Designing a minibinder against EthD

The target was the ethyl tert-butyl ether degradation protein EthD from Actinomycetes.

Target sequence: MIATDTTGSTDRTDRTDRTDPSDPAAAPARFIVLWERPTDPEAFERHYRDVHIPLAGKIPGLRSYAICDNPLPVRGEPYFRVAELRWDTMDDLRVGIASPEGDATAKDVEELQRYAECRSFVLGPFEELLEGLRG

Starting binder: MSKEELEKMSSEELRELIADLEKEIEKIHKKSAELRKQGPASEEMLEDLIGLYAIASEKVKQIREANQVLAKLEQ

The predicted pose of the binder on its target:
Amino acid sequence: MIATDTTGSTDRTDRTDRTDPSDPAAAPARFIVLWERPTDPEAFERHYRDVHIPLAGKIPGLRSYAICDNPLPVRGEPYFRVAELRWDTMDDLRVGIASPEGDATAKDVEELQRYAECRSFVLGPFEELLEGLRG
Amino acid sequence: MSKEELEKMSSEELRELIADLEKEIEKIHKKSAELRKQGPASEEMLEDLIGLYAIASEKVKQIREANQVLAKLEQ
């Protein structure tokens, strides 16, 4: 049954028009936050759900906001939550962070920090060290 | 300020410290607002904003630690 109907998948089928991975300006940019265990997890979660996520969702250009709760520690100190906010490029991240919506979100991180320590950093392009994996 | 130094403070001194730290955070918010008015989001502006976030973050850490000590004193 060849090509009978792939409606809804046309936007996502075998497209190969990707940004040039060798161009640092075209690579995705990520803002990573590592949350330690809050002193009051229920209050932290209410604020995170009801205030923080809605604020961050307004940031211009944001493509993804994802979390991983209680990541399994392999080495080092455990974390309570890892959050990743992703933009298509570093320039897009800069616009987002500098926006009024970025400002509101950054101020609200300070409110969450009243409950928990966090570490955060911005990631640019990843360097692939092992070419040809599975290929 | 170290945790040990906080534990030597009275409840009144801790509340005053927290109030002073809140004022400092407000000054940082004013600086970030002024910085955002200065034009398009450049690499330099991002670095400056991140620097301000780091300073505010350290002050919030001190507030959180001061509040933990204050809570123990008021048990």

All structures and outcomes here were predicted computationally, and none was tested experimentally.

The first design made the binder mutations V60A and A66I, and its predicted affinity was much lower. Val60, in the binder's third helix, had rested against the target's Glu110, Gln113 and Arg114, whereas the shorter alanine reached only Glu110. Position 66 made no lasting contact either way, so the smaller side chain at 60 was the likelier cause.

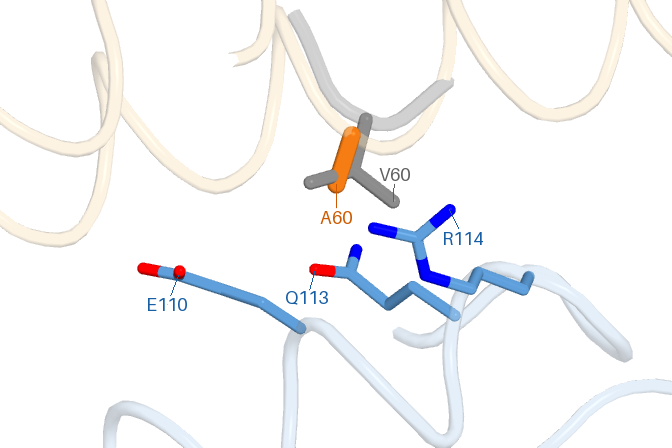
V60A beside the target's Glu110, Gln113 and Arg114, with the old side chain gray, the new one orange and target residues blue. Dashes in these pictures mark polar contacts in a single prediction; the text goes by what most predictions agree on, which may be fewer bonds.

R36S with Y53I was predicted to destabilize the complex greatly. Arg36, in the binder's second helix, had hydrogen-bonded to the backbone of the target's Ala98; serine merely touched Ser99 and Asp103. Isoleucine at 53 still met the target's Ala106, but the salt bridge from binder Glu22 to target Arg114 disappeared. Neither mutation could be blamed alone.

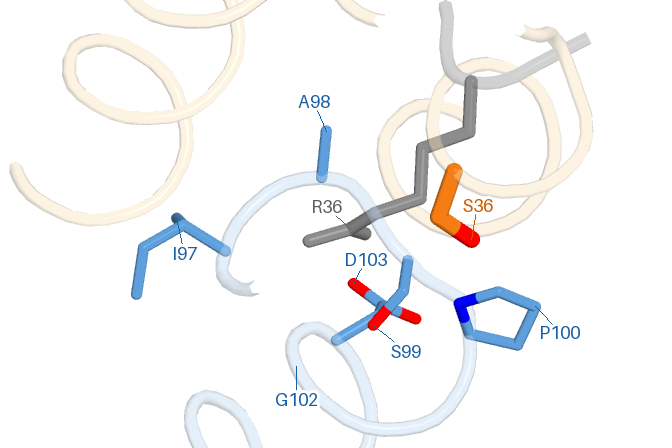
R36S with the target's Ala98, Ser99 and Asp103.

Combining L46Y and R64E was predicted to be strongly deleterious. The binder's Leu46 had nestled against the target's Leu93, Arg94 and Ile97, while its Arg64 had hydrogen-bonded to the target's Gln113 backbone and paired with Glu117. The variant could not be placed reliably, so crowding by tyrosine and repulsion between glutamates were only plausible explanations.

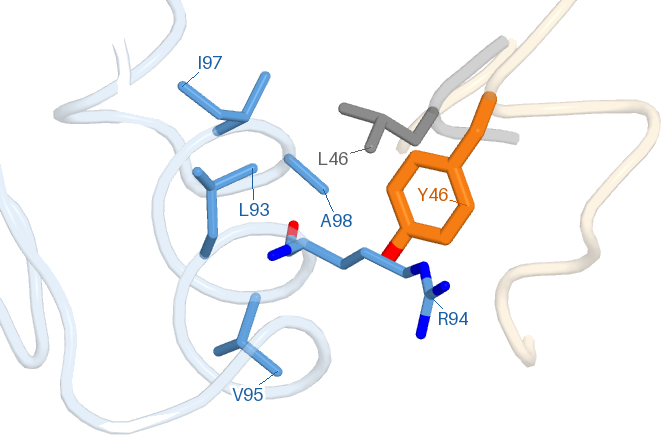
L46Y, overlaid on the earlier pose, near the target's Leu93, Arg94 and Ile97.

Predicted affinity was also far lower with R36Y and R64Q. Both arginines had donated hydrogen bonds to the target's backbone, and both replacements lacked their charge and flexible reach. No trustworthy binding pose emerged to show which loss mattered.

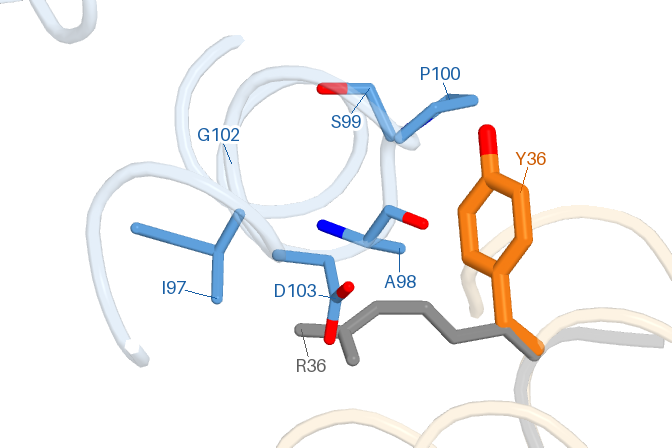
R36Y, superimposed on the earlier pose, near the target's Ala98 and Asp103.

The pair L46A and A56I was predicted to be highly destabilizing. Alanine at 46 retained the target's Arg94 but lost Leu93 and Ile97. The binder's Ile56 now pressed on the target's Glu110 and its Ile50 on Ile97, but these gains apparently could not replace leucine's hydrophobic packing.

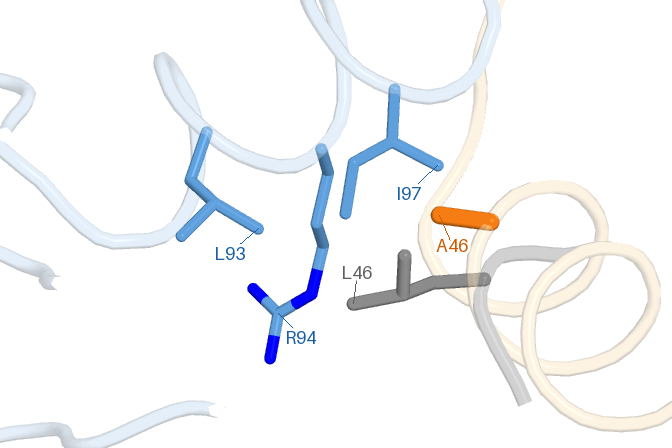
L46A beside the target's Leu93, Arg94 and Ile97.

I50D together with R64A gave a much lower predicted affinity. The binder's Ile50 had only grazed the target's Val122, but aspartate brought a charge near that nonpolar residue, while alanine removed the polar interactions of binder Arg64. Either could have hurt, and the pose was too uncertain to tell.

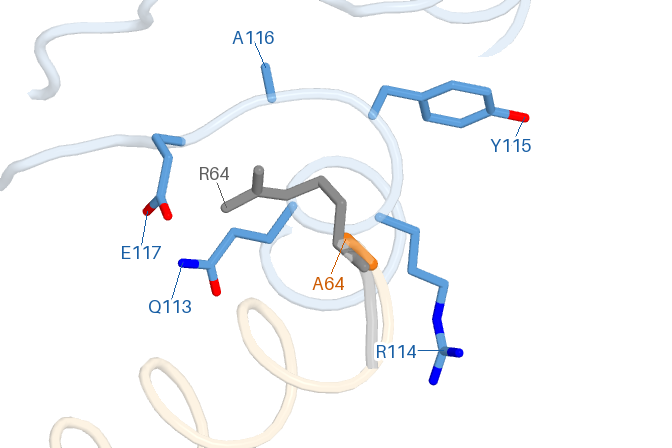
R64A, laid onto the earlier pose, with the target's Gln113 through Glu117.

The next design carried I50L and S57G, and its predicted affinity was higher. Leucine, branching farther from the backbone than isoleucine, reached Phe31 on a target strand. Glycine gave up serine's hydrogen bond to the target's Gln113, while binder Lys61 gained a salt bridge to target Glu117. The new hydrophobic contact may have helped, though neither mutation was tested alone. This became the working design.

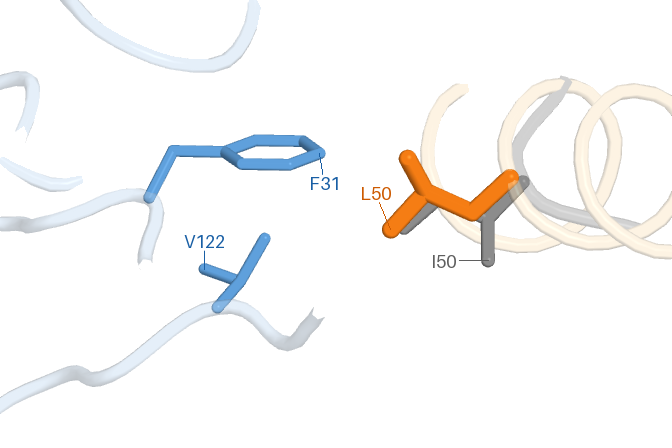
I50L with the target's Phe31 and Val122.

Against it, L50N plus V60A was predicted to be severely deleterious. Polar asparagine lost the target's Phe31, and alanine kept only Gln113 of valine's partners. The binder's Ala41 and Glu43 also came away from the target's Arg94. New hydrogen bonds elsewhere seemingly could not offset the missing nonpolar packing.

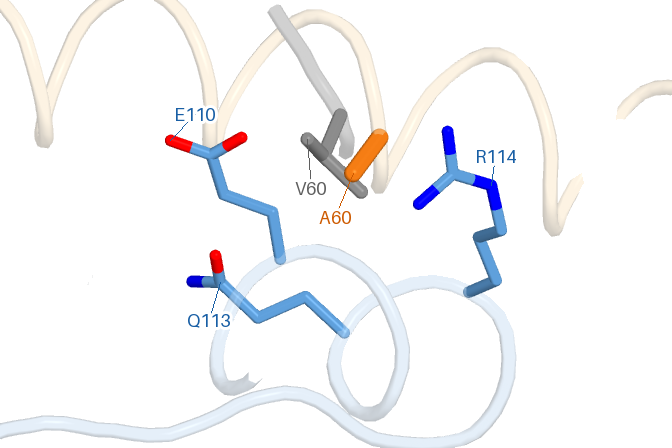
V60A near the target's Glu110, Gln113 and Arg114.

G57H and K61Y were predicted to destabilize the complex substantially. Histidine added hydrogen bonds and packing along the target helix from Ala106 to Gln113, but tyrosine could not keep lysine's salt bridge to the target's Glu117. The binder's Glu22 and Val60 both lost the target's Arg114, suggesting that the added bulk had displaced neighboring contacts.

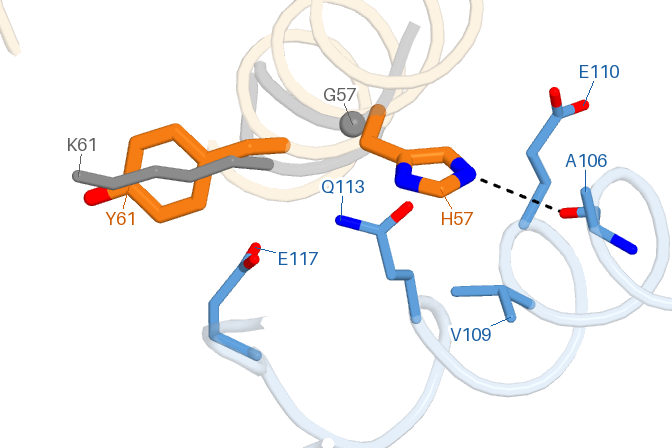
G57H and K61Y with the target's Ala106, Val109, Glu110, Gln113 and Glu117.

R36A with E65G was predicted to be neutral. Alanine surrendered arginine's hydrogen bonds to the target's Ile97 and Ala98 backbone and its salt bridge to Asp103. Glycine removed a negative charge near the target's Glu117, and binder Tyr53 gained a hydrogen bond to target Asp103. These changes may have balanced, or Arg36 may have mattered less than its contacts suggested. The working design stayed unchanged.

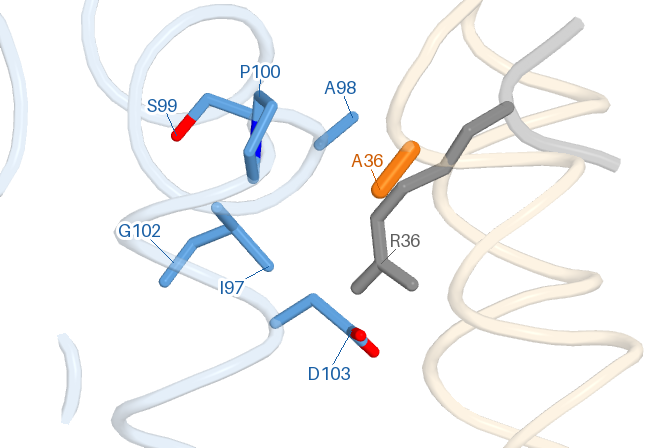
R36A beside the target's Ile97, Ala98, Ser99 and Asp103.

With A41V and L49G, predicted affinity fell sharply. Valine in the binder's loop kept the target's Arg94 and traded Val95 for Ala98. Glycine lost leucine's contact with Ala98, and binder Leu50 left target Phe31. Removing Leu49 could have opened a gap and loosened its helix, though the valine might also have contributed.

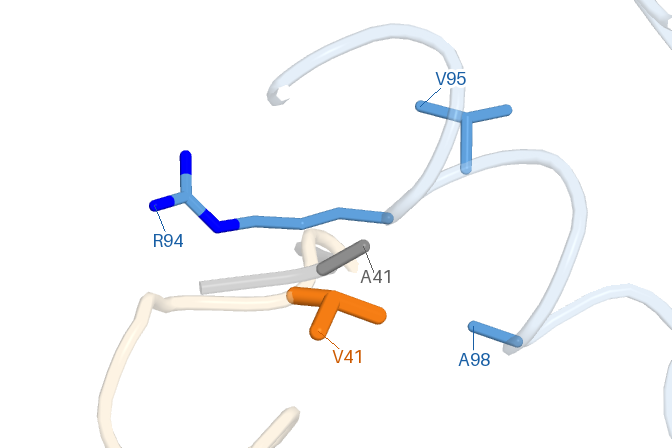
A41V with the target's Arg94, Val95 and Ala98.

Y53M and E65W together were predicted to be beneficial. Flexible methionine preserved tyrosine's contact with the target's Ala106, and binder Leu50 now met target Val122 as well as Phe31. Tryptophan found no stable partner but removed the negative charge near the target's Glu117. Closer packing, reduced repulsion or both could explain the gain. Both mutations entered the working design.

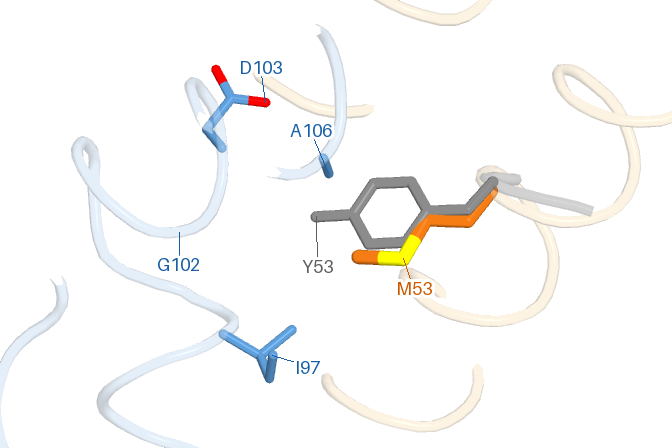
Y53M near the target's Ile97, Asp103 and Ala106.

Adding I63V and R64M lowered predicted affinity. Valine lost a marginal contact with the target's Arg114. Methionine still lay against the target's Arg114 and Glu117, but lost Tyr115, Ala116 and the hydrogen bond to the Gln113 backbone. A long nonpolar chain apparently reproduced only part of arginine's role.

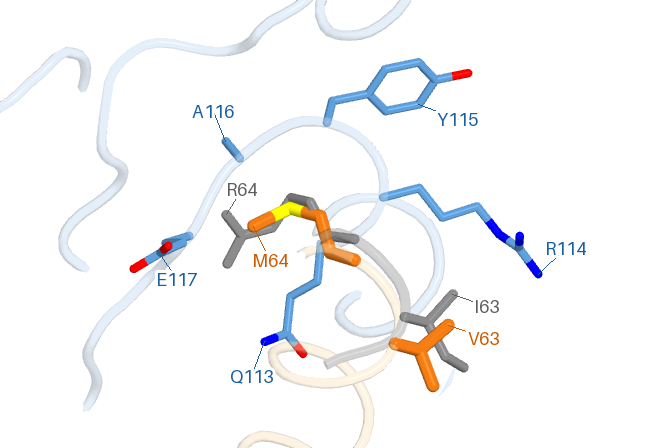
R64M and I63V with the target's Gln113 through Glu117.

A design bearing H29W and L49M was predicted to be strongly destabilizing. In the binder's second helix, tryptophan kept histidine's contacts with the target's Lys107 and Glu110, including the Glu110 hydrogen bond, and added Ala106. Methionine still touched the target's Ala98. These local contacts did not explain the decline, although binder Leu50 lost target Phe31 and binder Val60 lost target Arg114, hinting at a shifted fit.

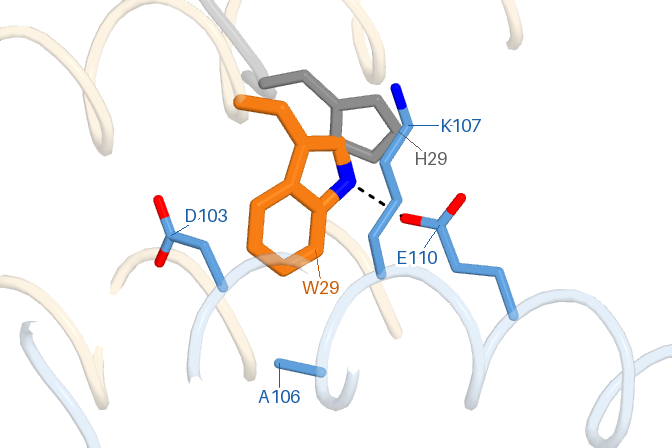
H29W beside the target's Ala106, Lys107 and Glu110.

For A41G with V60T, predicted affinity was lower. Glycine lost the target's Val95 and only brushed Arg94. Threonine, similar to valine in shape but more polar, kept the target's Glu110 and Gln113 but lost Arg114, whose salt bridge to binder Glu22 also vanished.

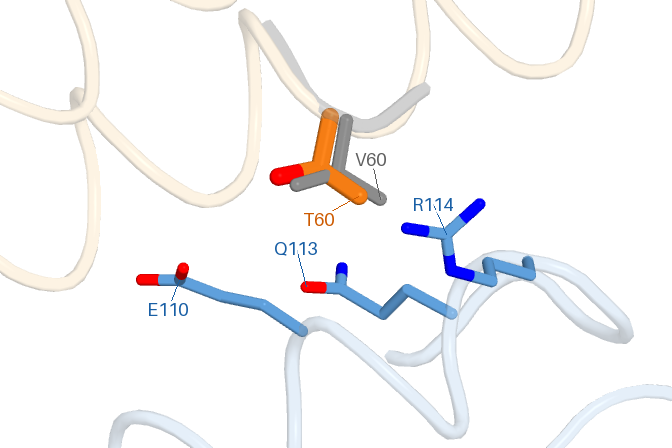
V60T with the target's Glu110, Gln113 and Arg114.

Pairing A41G with K61R left predicted affinity essentially unchanged. Glycine again made little contact, but binder Pro40 picked up the target's Val95, and arginine formed a salt bridge with the target's Glu117. This pointed to V60T as the likelier culprit in the previous design, unless K61R masked a cost of glycine. Neither mutation was kept.

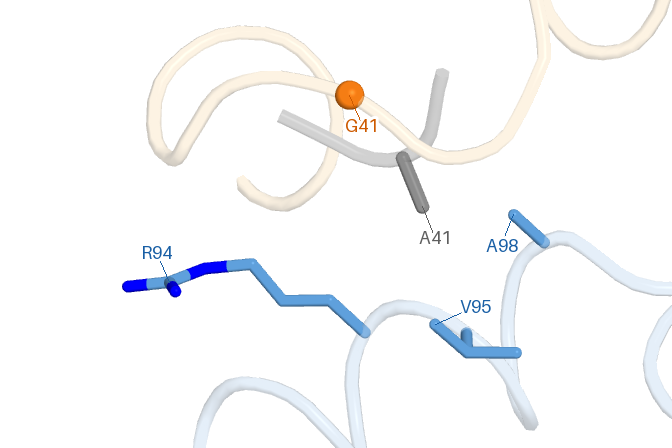
A41G near the target's Arg94, Val95 and Ala98.

The best design overall carried I50L, Y53M, S57G and E65W. Its interface was modelled with confidence, and its predicted affinity was higher than that of the starting binder.

Final sequence: MSKEELEKMSSEELRELIADLEKEIEKIHKKSAELRKQGPASEEMLEDLLGLMAIAGEKVKQIRWANQVLAKLEQ

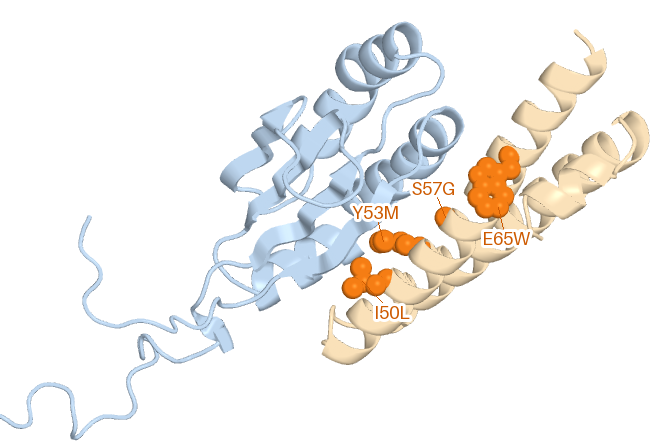
The final complex, with the target pale blue, the binder pale orange and side chains that differ from the start as orange spheres.

For this target, the predictions favored a run of nonpolar side chains along the binder's third helix: Leu46 against the target's Leu93, Arg94 and Ile97, Leu49 against Ala98, Leu50 against Phe31 and Val122, Met53 against Ala106, and Val60 against Glu110, Gln113 and Arg114. They also favored Arg64, which bonded to the target's Gln113 backbone, and lysine or arginine at 61 with no acidic residue at 65 near the target's Glu117. From the second helix, Glu22 paired with the target's Arg114 and His29 bonded to Glu110. Binder positions 36 and 41 appeared more forgiving, at least of alanine and glycine respectively.

The predictions disfavored designs that shrank binder residues 46, 49 or 60, made 50 or 60 polar, replaced Arg64, or put larger rings at 29, 46, 57 or 61. Because mutations always came in pairs, each of these preferences remained an inference.